Researcher: The target is RNA 2',3'-cyclic phosphodiesterase from Bacillaceae: MENTHFFLAIPISKEIKEIIHRWREQHHSNWTFKRWVHKEDYHITLVFLGNATKEQRQALDNRLKEKIVHVKPFELTLSSLGVFGKPERPRILWGGVEQSSPLHELQHMVARICYEVGFTIETRAYKPHITIARQWSGQQPFDLPLTPLTDKVNTWQVNELVLYQTHLQRSPKYEAILQFPFQN

The starting binder is: MDFKEFVNLFPDEDAFYEYLEYYGGFNEGEFSDEFEEFLDKIEEAFDNGDMEKAYELYQEFFSKQ

Predicted structure:
């Protein structure tokens, strides 16, 4: 199957997706990014898998099911915006989350399972984020707003891990193909 | 990695950036000048549909790792 890409991620609640989208709409006429992430595609990736065979996905499914039932639901809180790349010409604009030990523990467990199945896994520090846009293309320097995404504390509960498939010909382009609910 | 594997892993710029977002221990806010130059060149190759050039640039940059 040509161009089959997969990643393991936690979903973002509908309310948080709407908050990010409304903030984006407030700024879209002033900002020139080459690509904007569709509202329905917001997520926090734990492990990028790239191409994954049916056999590898089945092995992941079996191993994740064994471990995920011990993971307790936890909360994440949306934090401030950030960029990767040069601040005046960022490559990635993202929304952050407040530090979360449960999130880092989950990422470490999931990454270890992926490694055991045979995937190449990054060992450098994990930086959780929600990608909003890629590749600043404006003629003027990008200027990150000092205004927070919202005046409110925005928290959601994380209670599952999802295996997503990327569909290059769609918008929104991510399909949930396996769901791994946490402990009840 | 051969060219076929490269195209399968990075069929477009978006897939390439998804990979970088998770496999970079990037300093928050800044990349090295060398990495920025590489990104400029490989983005141009993707924009032109020149997958062979994108592959060449990728191989040259990551062979130094």
């Amino acid at each position: 199957m040509e161009n089959t890409h997969f990643f393991l991620a936690i979903p973002i609640s509908k309310e948080i997706k709407e908050i990010i989208h409304r903030w984006r709409e407030q700024h879209h006429s002033n900002w020139t990014f080459k690509r904007w992430v569709h509202k329905e595609d917001y997520h926090i990736t734990l492990v990028f898998l790239g191409n994954a065979t049916k056999e590898q996905r089945q092995a992941l499914d079996n191993r994740l099911k064994e471990k995920i039932v011990h993971v307790k639901p936890f909360e994440l809180t949306l934090s401030s915006l950030g960029v990767f790349g040069k601040p005046e010409r960022p490559r990635i604009l993202w929304g952050g989350v407040e530090q979360s030990s449960p999130l880092h523990e989950l990422q470490h467990m999931v990454a270890r399972i992926c490694y055991e199945v045979g995937f190449t896994i990054e060992t450098r520090a994990y930086k959780p984020h929600i990608t909003i846009a890629r590749q600043w293309s404006g003629q003027q320097p990008f200027d990150l707003p000092l205004t927070p995404l919202t005046d409110k504390v925005n928290t959601w509960q994380v209670n599952e891990l999802v295996l997503y498939q990327t569909h290059l010909q769609r918008s929104p382009k991510y399909e949930a193909i396996l769901q791994f609910p946490f402990q009840n | 990695m051969d060219f076929k594997e490269f195209v399968n892993l990075f069929p477009d710029e978006d897939a390439f950036y998804e990979y970088l977002e998770y496999y970079g221990g990037f300093n928050e806010g800044e990349f090295s000048d060398e990495f920025e130059e590489f990104l400029d060149k490989i983005e141009e190759a993707f924009d032109n549909g020149d997958m062979e050039k994108a592959y060449e640039l990728y191989q040259e940059f990551f062979s130094k790792q």

Modeller: All structures and binding effects here are computed, not measured.

Researcher: The first step changes the binder by E30L, F31L and L39K. E30 grazes the target, loop residue F31 contacts target F84, G85 and R91, and L39 meets R91. Is binding better or worse?

Modeller: Neither; predicted binding is about equal, so the start remains our reference. The pose shifts, and L30 picks up the F84 contact that L31 drops, perhaps compensating.

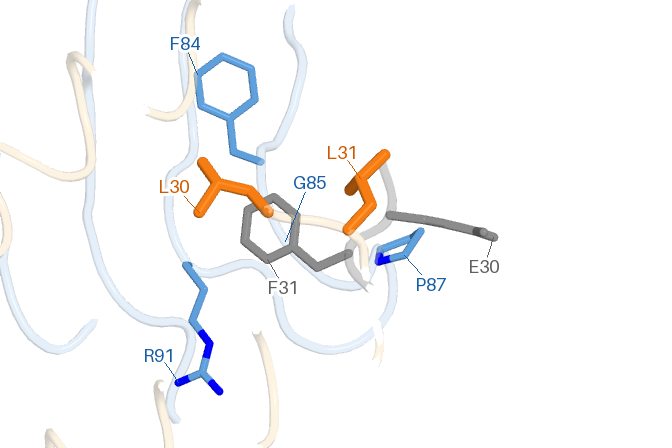
F31L and E30L near target F84, G85, P87 and R91, with old side chains gray, new ones orange and target residues blue. Throughout, dashed lines are the polar contacts of just the one model drawn; a bond that most other predictions lack is treated as absent in the text.

Researcher: Y22 rests on target F48, while E43 pairs with target R91 and hydrogen-bonds to Q135. Do Y22Q and E43N cost anything?

Modeller: No, modelled binding holds. Q22 still reaches F48 and N43 keeps the Q135 bond, so this salt bridge seems dispensable.

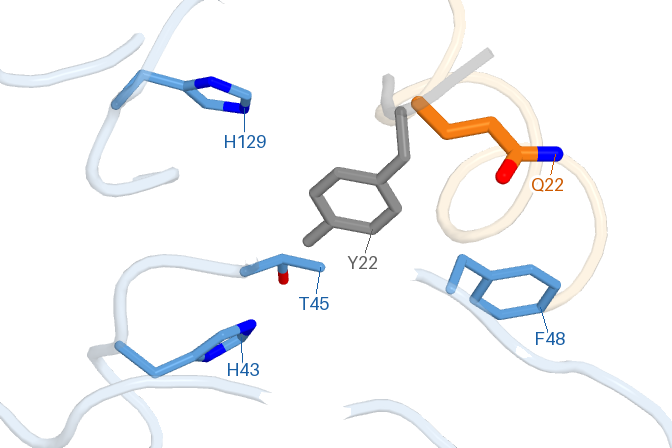
Y22Q with target H43, T45, F48 and H129.

Researcher: Might P11D, D14A and E18Y bind more poorly? P11 touches target H5 and L168, D14 pairs with R35, R134 and K173, and E18 meets F48, K173 and Y174.

Modeller: No, the prediction is similar. A14 still touches R35 and Y18 meets Y174, but their salt bridges vanish. New backbone bonds elsewhere may offset that.

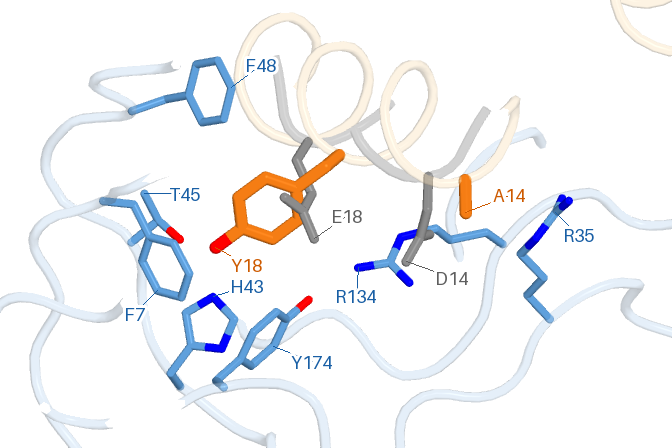
E18Y and D14A with target F7, R35, F48, R134 and Y174.

Researcher: Do E18Q, G25P and E28Q help it stick? Besides E18's contacts, G25 brushes target R124 and E28 pairs with K127.

Modeller: Yes, predicted binding improves, making this the reference. Q18 lies against target F7 and F48, and Q28 against R124. A neutral amide may suit those rings better than a charge, though the changes share the credit.

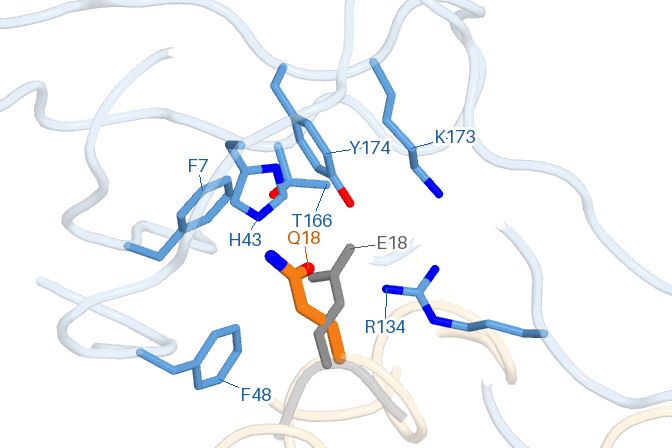
E18Q with target F7, F48, K173 and Y174.

Researcher: Are L9N, Y19M and E36D worth keeping? L9's backbone bonds to target H5, Y19 touches F48, and E36 pairs with R89 and R91.

Modeller: Not especially; computed binding barely changes. N9 bonds to target N51, M19 keeps F48 and D36 adds a K86 salt bridge, but binder Y23 loses F48, possibly cancelling any gain.

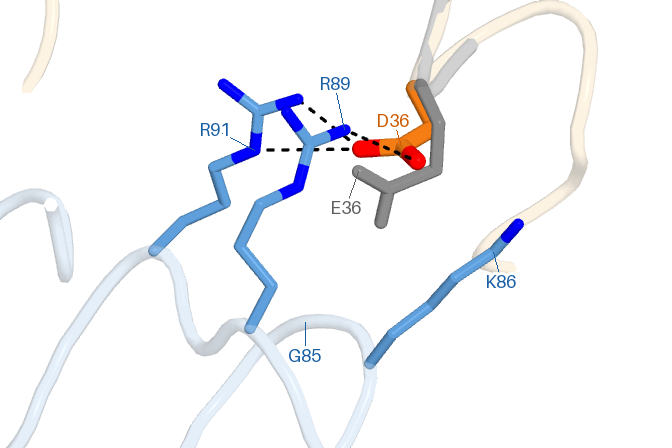
E36D with target K86, R89 and R91.

Researcher: Y22 now contacts target V47, F48 and E122, F26 meets F84 and I92, and N27 touches F84. Where do Y22Q, F26L and N27G leave us?

Modeller: Worse off, by prediction. L26 keeps its partners and G27 bonds to target K127, but Q22 makes only glancing contact and binder Y23 loses F48. That loosening may contribute, although neutral steps show the Y23 loss too.

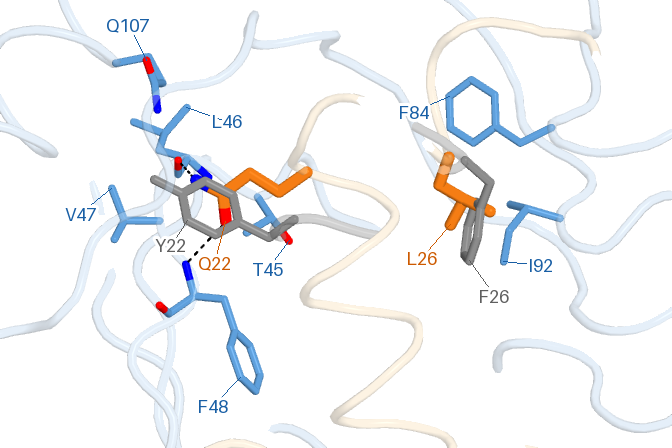
Y22Q and F26L with target V47, F48, F84 and I92.

Researcher: Is there a price for Q18N and Q28V? The glutamines touch target F7 and F48, and R124, respectively.

Modeller: Yes, modelled binding drops. V28 retains R124, but N18, one carbon shorter, seems unable to reach the rings properly.

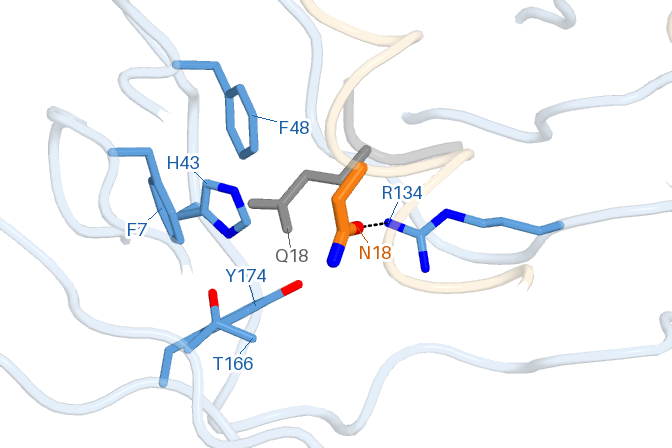
Q18N with target F7, F48 and R134.

Researcher: Should D14N, Y19F and F26Y weaken binding? D14 holds its salt bridges, Y19 contacts target F48, and F26 contacts F84 and I92.

Modeller: No, expect similar binding. N14 loses the bridges, F19 keeps F48, and Y26 only skims target K127. New contacts from binder L9, A15 and Q18 may compensate.

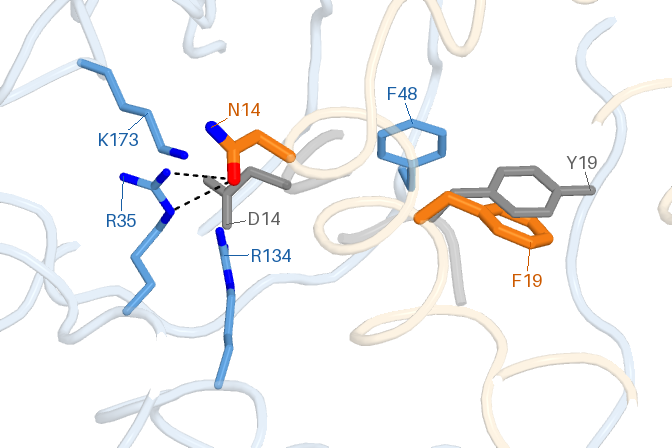
D14N and Y19F with target R35, F48, R134 and K173.

Researcher: N8's backbone bonds to target H5, which A15 hardly reaches. Do N8K and A15I tighten binding?

Modeller: Yes, the prediction improves, and this becomes the reference. K8 adds contact with target N51, while I15 nestles against H5, T166 and L168, plausibly filling space that alanine leaves empty. Neither change is isolated.

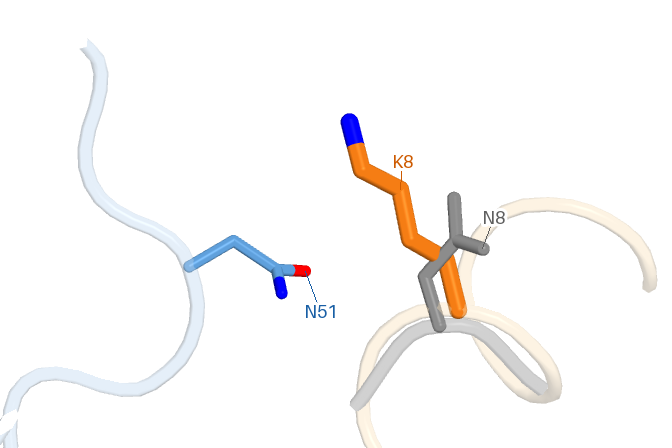
N8K with target N51.

Researcher: Would P11F, G29Q and E43K merit adoption? P11 touches target H5 and L168, G29's backbone bonds to G85, and E43 engages R91 and Q135.

Modeller: No, predicted binding declines sharply. None of the new residues holds a steady contact, and binder K8 and L9 release target H5. R91 may repel the lysine, and the loops may resist bulkier residues.

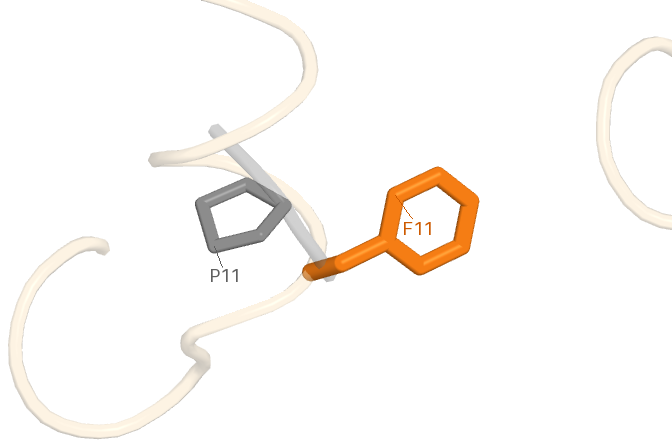
P11F, with the old binder laid onto the new pose and no target residue close enough to draw.

Researcher: How do Y17W and Y19D compare? Y17 sits among target R91, I92, R134 and Q135, and Y19 against F48.

Modeller: Far worse, as modelled. W17 keeps only Q135, suggesting a poor fit. D19 still touches F48, but puts charge where nonpolar replacements are tolerated.

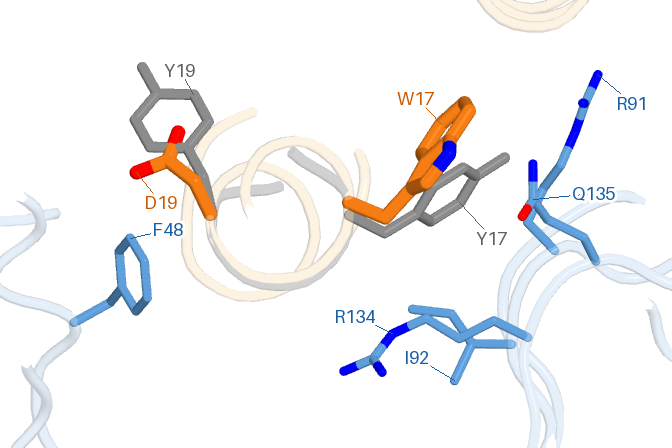
Y17W and Y19D with target F48, R91, I92, R134 and Q135.

Researcher: Do Y19I and F26W sacrifice anything at their partners, target F48 and the F84 and I92 patch?

Modeller: No, predicted binding holds. I19 keeps F48, and W26 keeps both partners while adding R91, so a larger ring apparently fits.

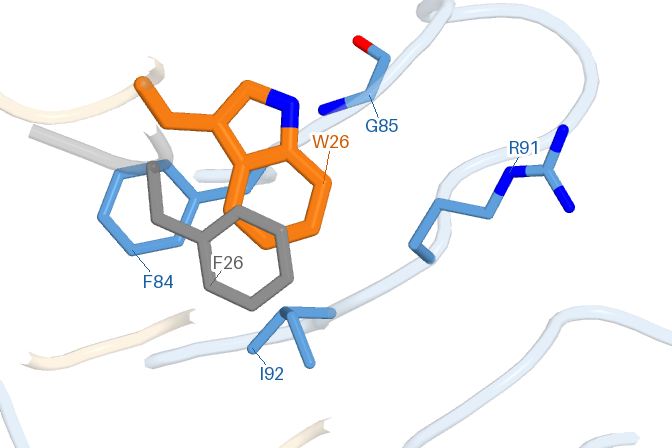
F26W with target F84, G85, R91 and I92.

Researcher: Might Y22Q with E36D bind less well? Y22 lies along target L46, V47, F48 and E122, while E36 meets K86 and R91.

Modeller: No, it should bind better, and becomes the reference. Q22 hydrogen-bonds to the target backbone at L46 and F48, and D36 bridges both K86 and R91. Both changes appeared earlier without gain, so their value probably depends on the surrounding sequence.

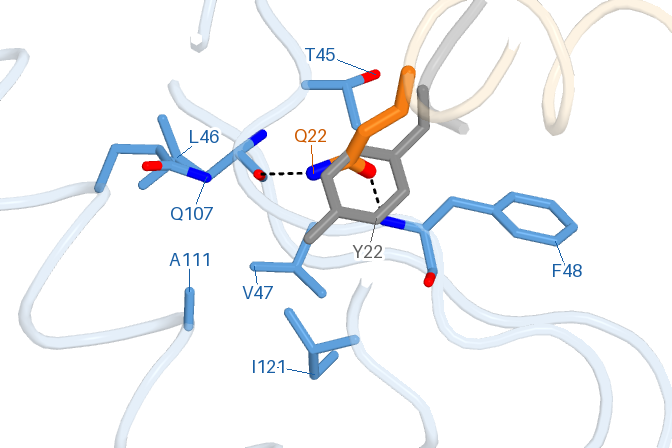
Y22Q with target L46, V47 and F48.

Researcher: I15 now contacts target H5, F48, T166 and L168, and F26 contacts F84, G85, R91 and I92. Do I15E and F26Y improve the grip?

Modeller: No, predicted binding is much worse. E15 pairs with target K173 but loses F48 and T166, while Y26 moves to W94, K127 and P128. F26Y was tolerated before, casting suspicion on the charge at 15, though the reference has since changed.

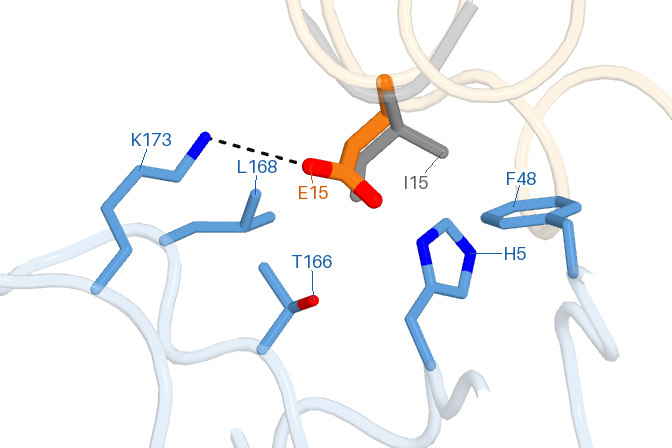
I15E with target H5, F48, T166, L168 and K173.

Researcher: Are F10D and E43Y worth having? F10 only brushes target H5, and E43 engages R91 and Q135.

Modeller: No, computed binding falls steeply. D10 touches target L168, but binder L9 loses H5, and Y43 scarcely reaches Q135. Since asparagine kept the Q135 bond and was tolerated, that bond may matter more than charge.

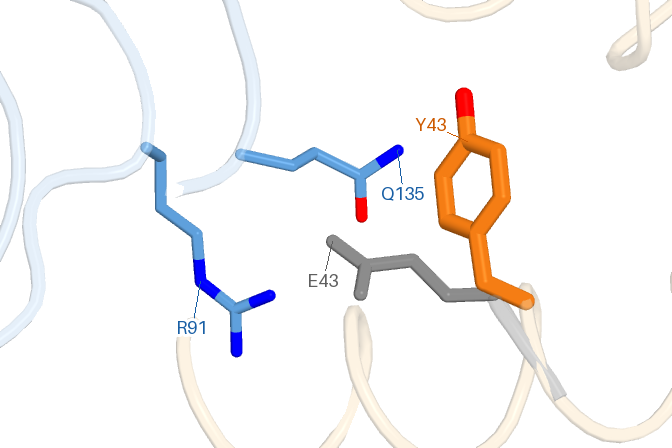
E43Y with target R91 and Q135.

Researcher: Are F26E and D40K better or worse? F26 occupies the target's F84 patch, and D40 pairs with R89 and R91.

Modeller: Worse, by prediction. E26 pairs with R91 but abandons F84 and I92. K40 has no steady contact, probably repelled by the arginines.

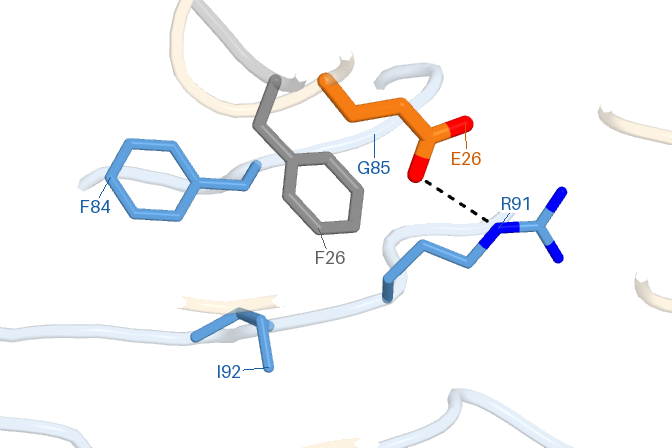
F26E with target F84, G85, R91 and I92.

Researcher: Does F26I at that patch cost anything, together with Q65D, where the binder's terminal glutamine has no lasting target contact?

Modeller: Yes, modelled binding weakens. D65 stays clear and I26 keeps only target F84, suggesting that a branched chain covers less of the patch than a ring.

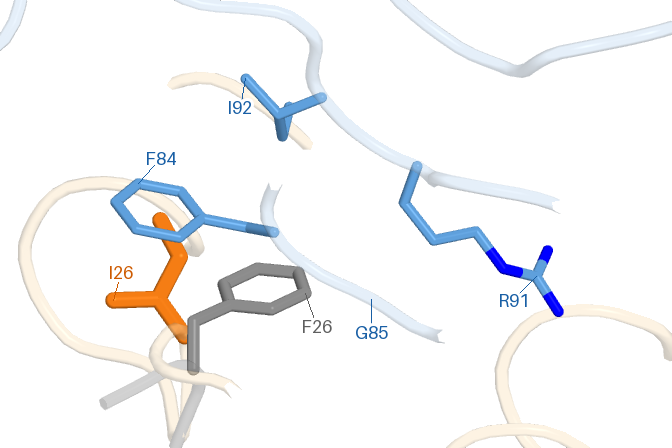
F26I with target F84, G85, R91 and I92.

Researcher: Might D14N and E21D bind more poorly? D14 pairs with target R35 and K173, and E21 engages I92, H129, T131 and R134.

Modeller: Yes, much poorer binding is expected. N14 swaps its salt bridges for a hydrogen bond to R35, and D21 keeps every partner, so these contacts do not explain the size of the drop. D14N was tolerated earlier, so the shorter D21 may be pulling its helix out of place.

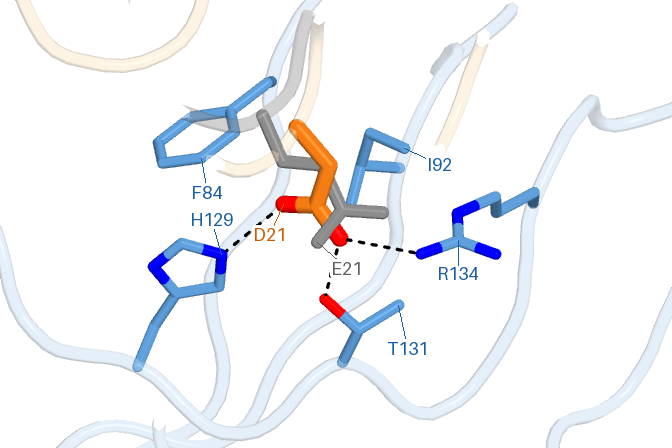
E21D with target I92, H129, T131 and R134.

Researcher: Which design comes out best?

Modeller: The one carrying N8K, A15I, E18Q, Y22Q, G25P, E28Q and E36D, predicted to bind far better than the start: MDFKEFVKLFPDEDIFYQYLEQYGPFNQGEFSDEFDEFLDKIEEAFDNGDMEKAYELYQEFFSKQ

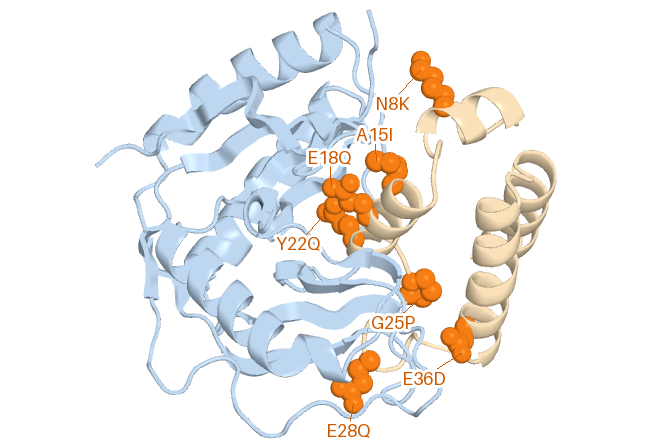
The final complex, target pale blue and binder pale orange, with side chains that differ from the start as orange spheres.

Researcher: What does this target want?

Modeller: Changes came in groups, so individual preferences are inferences. The predictions favor a second binder helix with isoleucine at 15 near target H5 and L168, tyrosine at 17 beside I92, and glutamine at 18 reaching F7 and F48. They also favor a nonpolar or aromatic residue at 19, glutamate at 21 for H129, T131 and R134, and glutamine at 22 where it can bond to the target backbone.

Beyond that helix, they favor phenylalanine or tryptophan at binder 26 against target F84 and I92, acids at 36 and 40 facing K86, R89 and R91, and a hydrogen-bond partner for Q135 at 43. They disfavor acids at 15, 19 and 26, shorter side chains at 18 and 21, tryptophan at 17, and lysine at 40 or 43.